# A nanobody against a Microbacterium DUF2470 protein

The starting design is a 123-residue nanobody that sits against a helical face of its target, a DUF2470 domain-containing protein from Microbacterium. All structures here, and all verdicts on whether a mutation helps, harms or preserves binding, are computed rather than measured.

Target sequence: MTLHFEADVVHAVLAHLNDDHAEASRAIVHAFADATASDVSMVGLDGDGGDWEYTDAAGDVVHTRIPWPHEVTERDEVRDTFDALHARARERLGGRPHSR

Starting design: EVQLLESGGGEVQPGGSLRLSCAASGFTFSKYVMSWYRQAPGKQREWVSTITPEGKIEYAESVKGRFTISRDNAKNTLYLQMSSLRAEDTAVYYCATLVFLDIGGRDKIVQYWGQGTLVTVKP

A model of the two together, with the target as the first chain:
């Protein structure tokens, strides 16, 4: 059963992740949806996954949904599961830390 | 250190109006989403309305068209203009915000609440 968060929680999380963790969202979309994606932003989330929008190589805005590695049952878990998804994205891309 | 103080509650007849205020301190008010919640006797606290820093506004269906949320970032104050009040609007109304704290090297979402202000709509 999918946990849905209150509107203010969703807005606060999206704002924080887009403002402070946009690079992670780009990696996630590149790894699991479209390696050519640009203008990536997170536009939604619930207990089962996140929703992103991006611009594809053709210039079209695309909506994609990517599941969390584990179901989120409390809002306090969202940041950790986002980080886990980011780690999986980096592993899939063969990524190394960008700088030291 | 985050403090939220609601005021403006009182007793009103059905169809009446009230304006609630919430004075905020201890955080950068203009950067955070602000919300009103309410709790009627014997019920769970429920979301009423949200306003984002960018000015996007959402309402619970039960209050849409009757309540207006607004904020004044210069005064660090959140407002709720309530009109066409009904008996089912009787509740303690709470101002709320979400704050991110760095705990143990991780961001954590913490919700802060005020003490609440009682709105009573006569039957």

Residues are numbered sequentially along each chain, not by an antibody scheme. The binder's Ser35, Tyr37 and Gln111 hydrogen-bond to target Asp8, with Val33, Thr50 and Leu98 packed around it. The CDR2 loop meets target His11, while CDR3 reaches across to target His16, His21, Arg79 and Asp80.

## Round 1: Glu58Arg + Lys108Glu

In CDR2, Glu58 hydrogen-bonds to target His11; in CDR3, Lys108 grazes target Asp76. With both charges reversed, predicted affinity falls, and the starting design stays. The variant cannot be placed reliably, and neither mutation can be blamed alone.

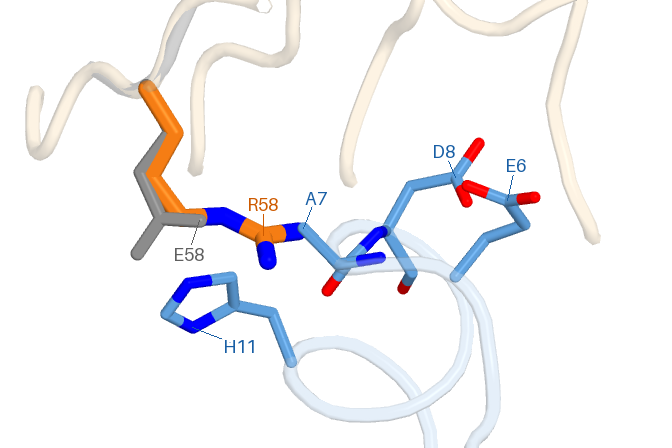
Glu58Arg laid onto the earlier pose near target Glu6, Ala7, Asp8 and His11, with the old side chain gray, the new one orange and target residues blue. Here and below, any dashes link polar atoms that lie close in one sampled model; the description keeps to bonds found in a majority of the models.

## Round 2: Asp107Glu

Asp107 in CDR3 hydrogen-bonds to target His16 and His21 and forms a salt bridge with Arg79. Glutamate is favored by the calculation and joins the best design so far.

It keeps those interactions and adds packing against His16, although binder Phe100 leaves target Ala12 and binder Gln111 loses its bond to Asp8. The extra methylene probably lets the carboxylate reach its partners more comfortably.

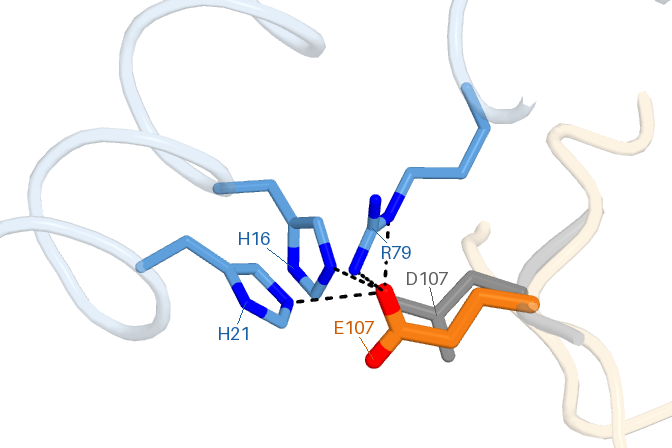
Asp107Glu with target His16, His21 and Arg79.

## Round 3: Ile109Leu

Ile109 in CDR3 brushes target Val13, Arg75 and Asp76. With leucine, predicted affinity rises sharply, and the mutation is carried forward.

Leu109 makes only light contact with target Val9, Ala12, Val13 and Asp76, while binder Phe100 now packs against Arg79. Moving the side chain's branch may help the loop settle, but the contacts hardly explain so large a gain.

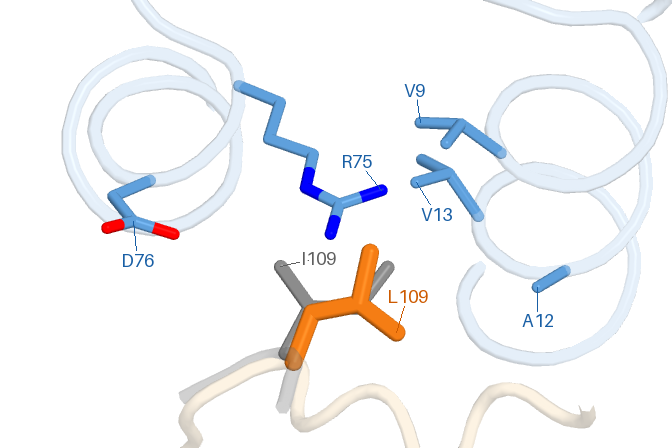
Ile109Leu with target Val9, Ala12, Val13, Arg75 and Asp76.

## Round 4: Thr50Ile + Thr52Tyr

In CDR2, Thr50 rests against target Ala7 and Asp8, and Thr52 against His11. The larger pair is strongly disfavored by the calculation and is dropped.

Ile50 still meets Asp8 and Tyr52 meets His11, but binder Val33 and Ser35 lose Asp8. Added bulk may disturb the fit around that aspartate, at a cost that new His11 contacts from binder Val33 and Glu54 do not repay.

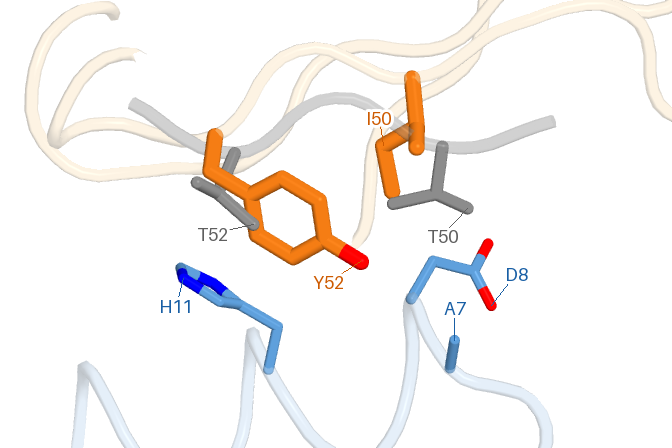
Thr50Ile + Thr52Tyr with target Ala7, Asp8 and His11.

## Round 5: Ser35Trp

Ser35 in CDR1 hydrogen-bonds to target Asp8. Predicted affinity falls steeply with tryptophan, so serine stays. No dependable pose emerges, but the large ring probably cannot fit where a small hydroxyl meets the carboxylate.

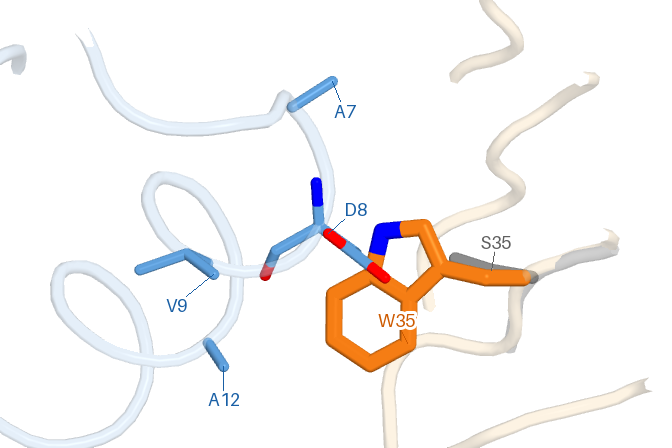
Ser35Trp laid onto the earlier pose, with target Ala7, Asp8, Val9 and Ala12.

## Round 6: Thr52Pro

The binder's Thr52 lies against target His11. Proline leaves predicted affinity about the same and is not adopted. It touches His11 too, suggesting that this contact does not need threonine's hydroxyl.

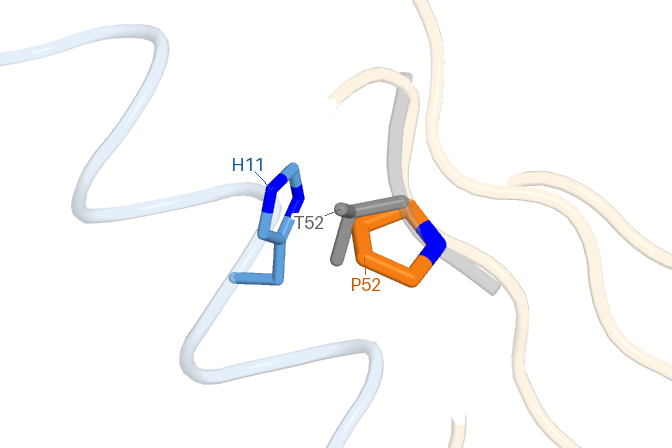
Thr52Pro with target His11.

## Round 7: Leu98His

Leu98 in CDR3 covers target Asp8, Val9 and Ala12. The calculation strongly disfavors histidine, and leucine remains.

His98 hydrogen-bonds to target Asp8 and Arg75 but keeps only Val9 from the old packing. The new polar bonds apparently cannot replace a close nonpolar fit against the helix.

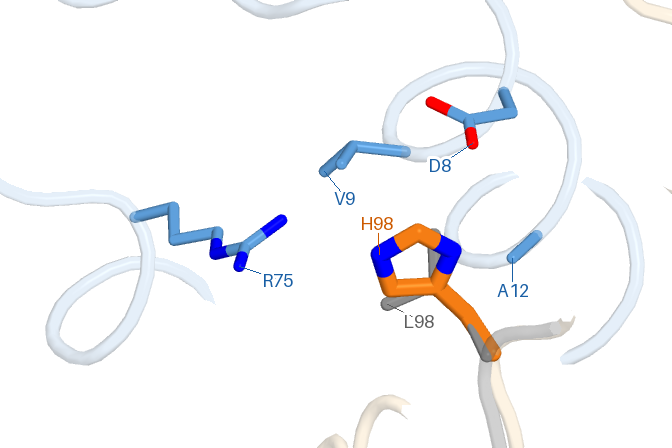
Leu98His with target Asp8, Val9, Ala12 and Arg75.

## Round 8: Leu98Glu

The same leucine, over target Asp8, Val9 and Ala12, now becomes an acid. Predicted affinity falls, and the mutation is set aside.

Glu98 gains a salt bridge with target Arg75, but binder Gln111 loses its bond to that arginine. The new charge also sits close to Asp8, where repulsion likely adds to the cost of lost Val9 packing.

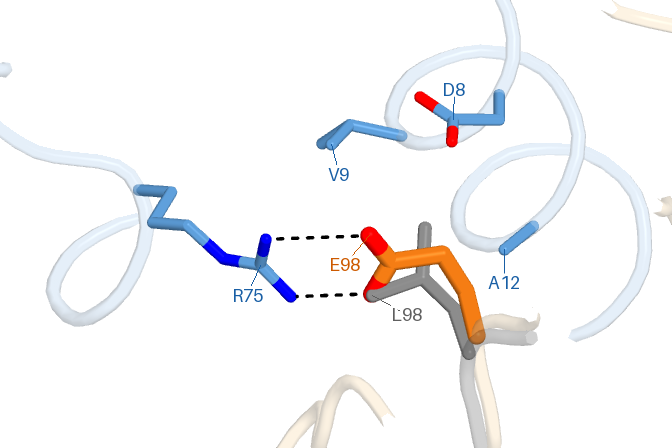
Leu98Glu with target Asp8, Val9, Ala12 and Arg75.

## Round 9: Arg106Gly

Arg106 in CDR3 forms a salt bridge with target Asp80. Glycine is disfavored by the calculation, so arginine is kept. Gly106 has no lasting contact with the target; the missing charge pair is the likely cost, perhaps along with a floppier loop.

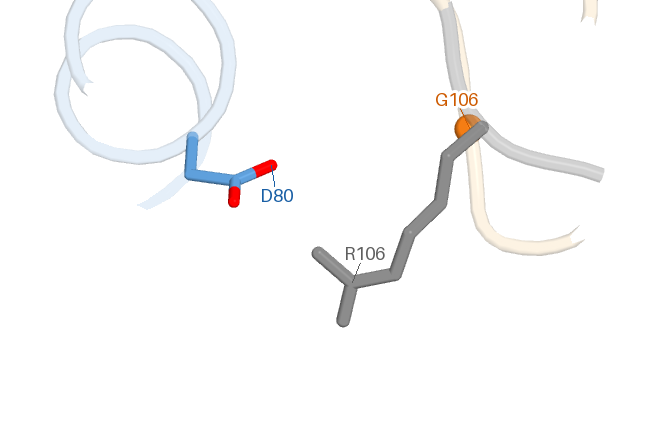
Arg106Gly with target Asp80.

## Round 10: Gln111Trp

Gln111 in CDR3 hydrogen-bonds to target Arg75. With tryptophan, predicted affinity falls far below that of the best design so far.

The ring lies against target Asp8, Val9 and Arg75 without making the hydrogen bond. This largely charged spot seems to suit a slim polar amide better than a bulky aromatic.

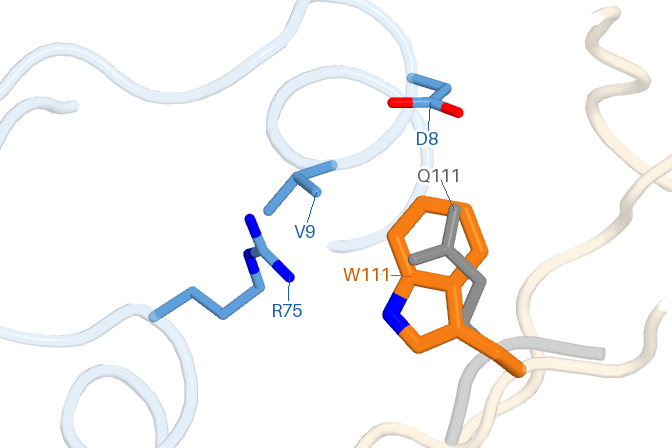
Gln111Trp with target Asp8, Val9 and Arg75.

## Round 11: Leu98Trp

Tryptophan replaces the binder leucine that contacts target Asp8, Val9 and Ala12. The calculation disfavors it, and Leu98 stays.

Trp98 keeps that packing, hydrogen-bonds to Asp8 and reaches target Arg75, yet binder Gln111 loses its Arg75 bond. The ring may crowd its neighbors, so more contacts need not mean a better fit.

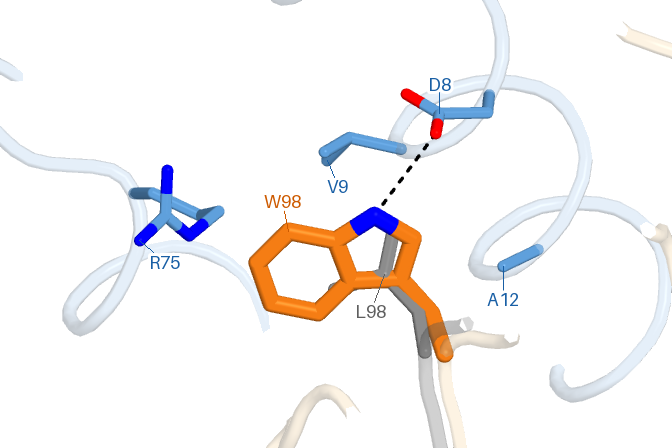
Leu98Trp with target Asp8, Val9, Ala12 and Arg75.

## Round 12: Val99Met + Phe100Tyr

In CDR3, Val99 has no persistent target contact, while Phe100 rests on target Val13, His16 and Arg79. Predicted affinity rises, and both mutations enter the best design so far.

Met99 also makes no lasting contact, and Tyr100 keeps the same partners. The contacts do not explain the gain, and neither mutation can take the credit alone.

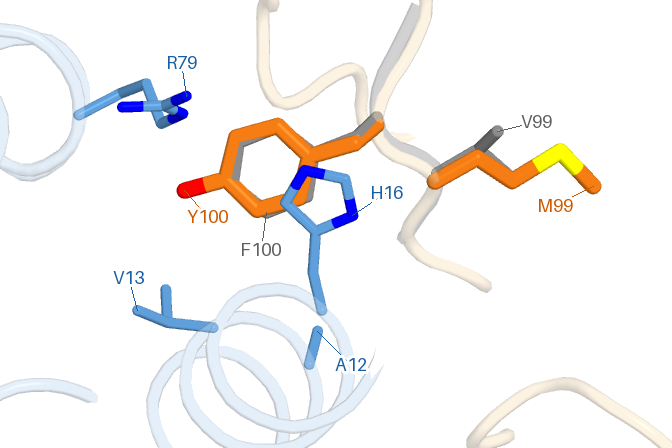
Val99Met + Phe100Tyr with target Ala12, Val13, His16 and Arg79.

## Round 13: Ser35Arg

The binder's Ser35, hydrogen-bonded to target Asp8, becomes long and positively charged. Arginine is heavily disfavored by the calculation and is discarded.

It forms salt bridges with target Glu6 and Asp8, but binder Tyr37 loses Asp8 and Trp47 loses Glu6, while CDR1 picks up other contacts. As with tryptophan, size is the probable problem, even with a complementary charge.

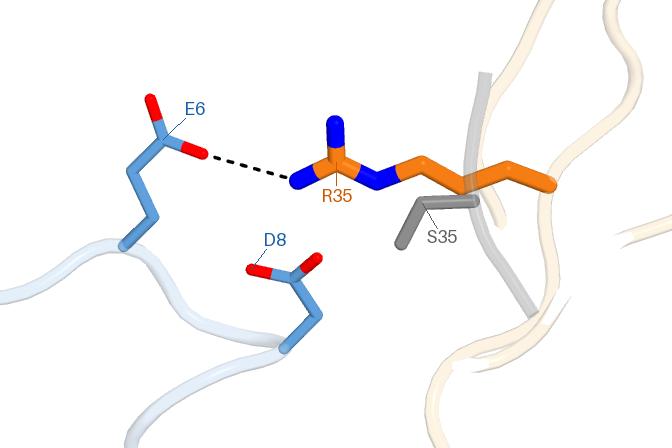
Ser35Arg with target Glu6 and Asp8.

## Round 14: Tyr100Gln + Gln111Tyr

The binder's Tyr100 packs against target Val13, His16 and Arg79, and its Gln111 bonds to target Arg75. When they trade side chains, predicted affinity falls sharply, and the swap is dropped.

There is no reliable pose to inspect. Losing the ring at 100 and adding one at 111 are both plausible costs.

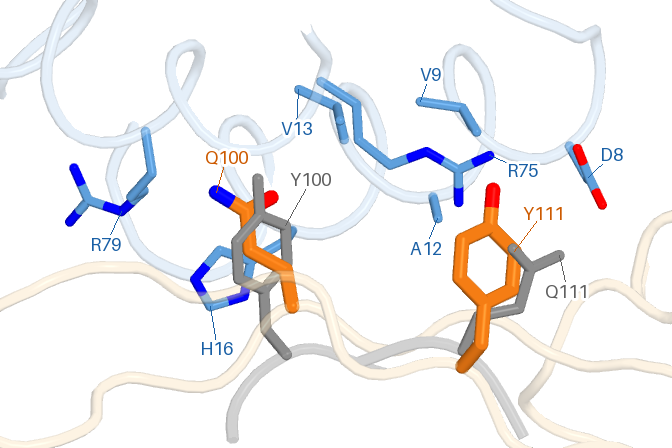
Tyr100Gln + Gln111Tyr laid onto the earlier pose, with target residues including Asp8, Val13, His16, Arg75 and Arg79.

## Round 15: Tyr100Ser + Leu109Val

Binder Tyr100 covers target Val13, His16 and Arg79, while Leu109 skims target Val9, Ala12, Val13, Arg75 and Asp76. Shrinking both is strongly disfavored by the calculation, so neither change is kept. The pose is uncertain, though the smaller pair may leave CDR3 poorly packed.

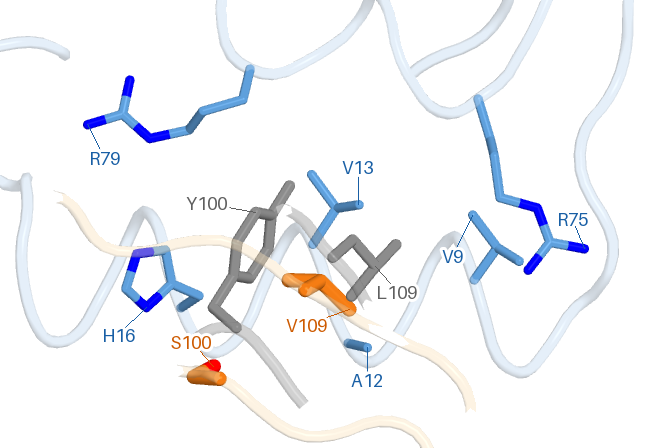
Tyr100Ser + Leu109Val laid onto the earlier pose, with target Val9, Ala12, Val13, His16, Arg75 and Arg79.

## Round 16: Tyr100Glu

Here only the binder's ring over target Val13, His16 and Arg79 is replaced. Predicted affinity falls a long way, and tyrosine stays.

Glu100 hydrogen-bonds to His16 and pairs with Arg79, but loses Val13 and approaches the like charge of target Asp20. The binder shifts, and its Ser35 lets go of Asp8. An aromatic face probably suits this patch better than a charge.

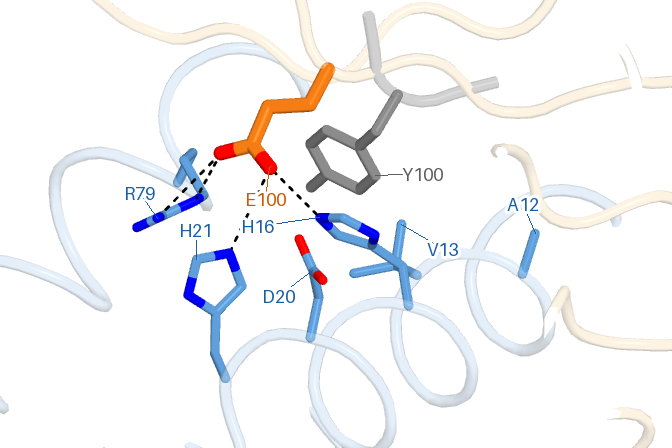
Tyr100Glu with target Ala12, Val13, His16, Asp20, His21 and Arg79.

## Round 17: Glu107Asp

Binder Glu107, which engages target His16, His21 and Arg79, returns to aspartate. The calculation strongly disfavors the reversal, so glutamate remains.

Asp107 keeps the hydrogen bonds and salt bridge, but neither it nor binder Tyr100 packs against Arg79. Since the charge is unchanged, reach is the likely difference, consistent with round 2.

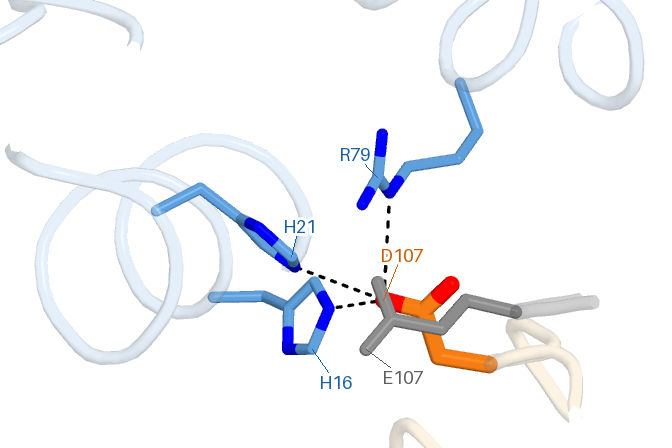
Glu107Asp with target His16, His21 and Arg79.

## Round 18: Val33Phe + Glu107Ser

Val33 in CDR1 touches target Asp8, and Glu107 in CDR3 bonds to target His16, His21 and Arg79. Predicted affinity falls steeply, and the pair is rejected.

Ser107 hydrogen-bonds to Arg79 but gives up the histidines and the salt bridge. Phe33 spreads over target Ala7, Asp8 and His11 in a shifted pose, where binder Ser35 and Tyr37 lose their bonds to Asp8. Either mutation could be responsible.

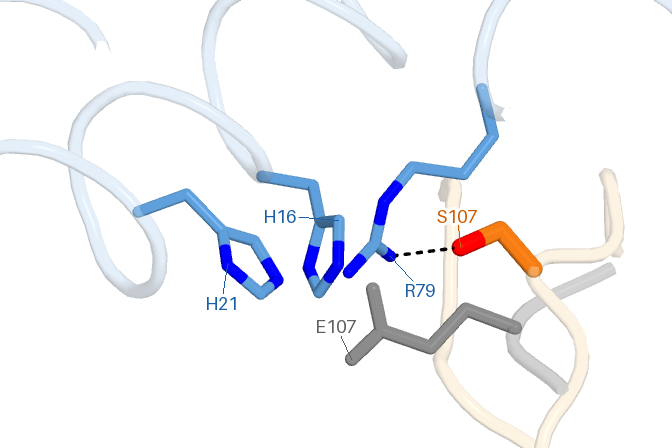
Glu107Ser with target His16, His21 and Arg79.

## The final design: Val99Met + Phe100Tyr + Asp107Glu + Ile109Leu

The best design overall comes from round 12. Its predicted affinity is far above that of the start, and its interface is modelled with confidence.

Final sequence: EVQLLESGGGEVQPGGSLRLSCAASGFTFSKYVMSWYRQAPGKQREWVSTITPEGKIEYAESVKGRFTISRDNAKNTLYLQMSSLRAEDTAVYYCATLMYLDIGGREKLVQYWGQGTLVTVKP

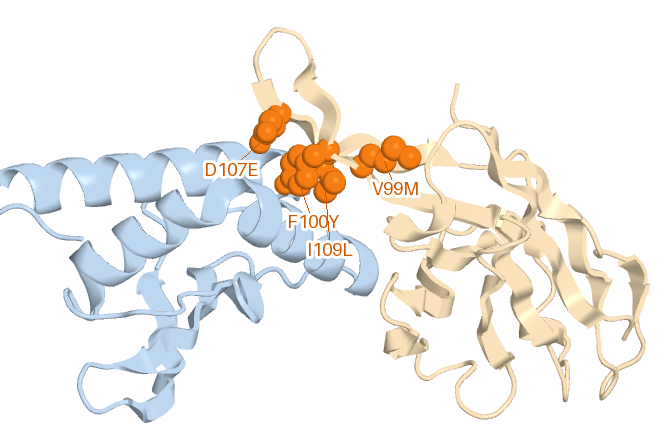
The final complex, with the target pale blue, the binder pale orange and the side chains that differ from the start as orange spheres.

## What this target wants from a binder

The predictions favor a close fit around target Asp8, with hydrogen bonds from the binder's small Ser35 and from Tyr37, and compact neighbors at 33 and 50. Nearby, they prefer a medium-sized nonpolar leucine at 98 and a glutamine at 111 that bonds to target Arg75.

Elsewhere in CDR3, they favor an aromatic ring at 100, leucine over isoleucine at 109, and arginine at 106 facing target Asp80. Position 107 does best with glutamate, the longer acid, reaching target His16, His21 and Arg79.

The calculation disfavors bulk at binder positions 35, 98 and 111, and acids at 98 or 100, close to the target's own aspartates. In these models, a new salt bridge or hydrogen bond tends not to pay if it disturbs the packing and bonds already in place.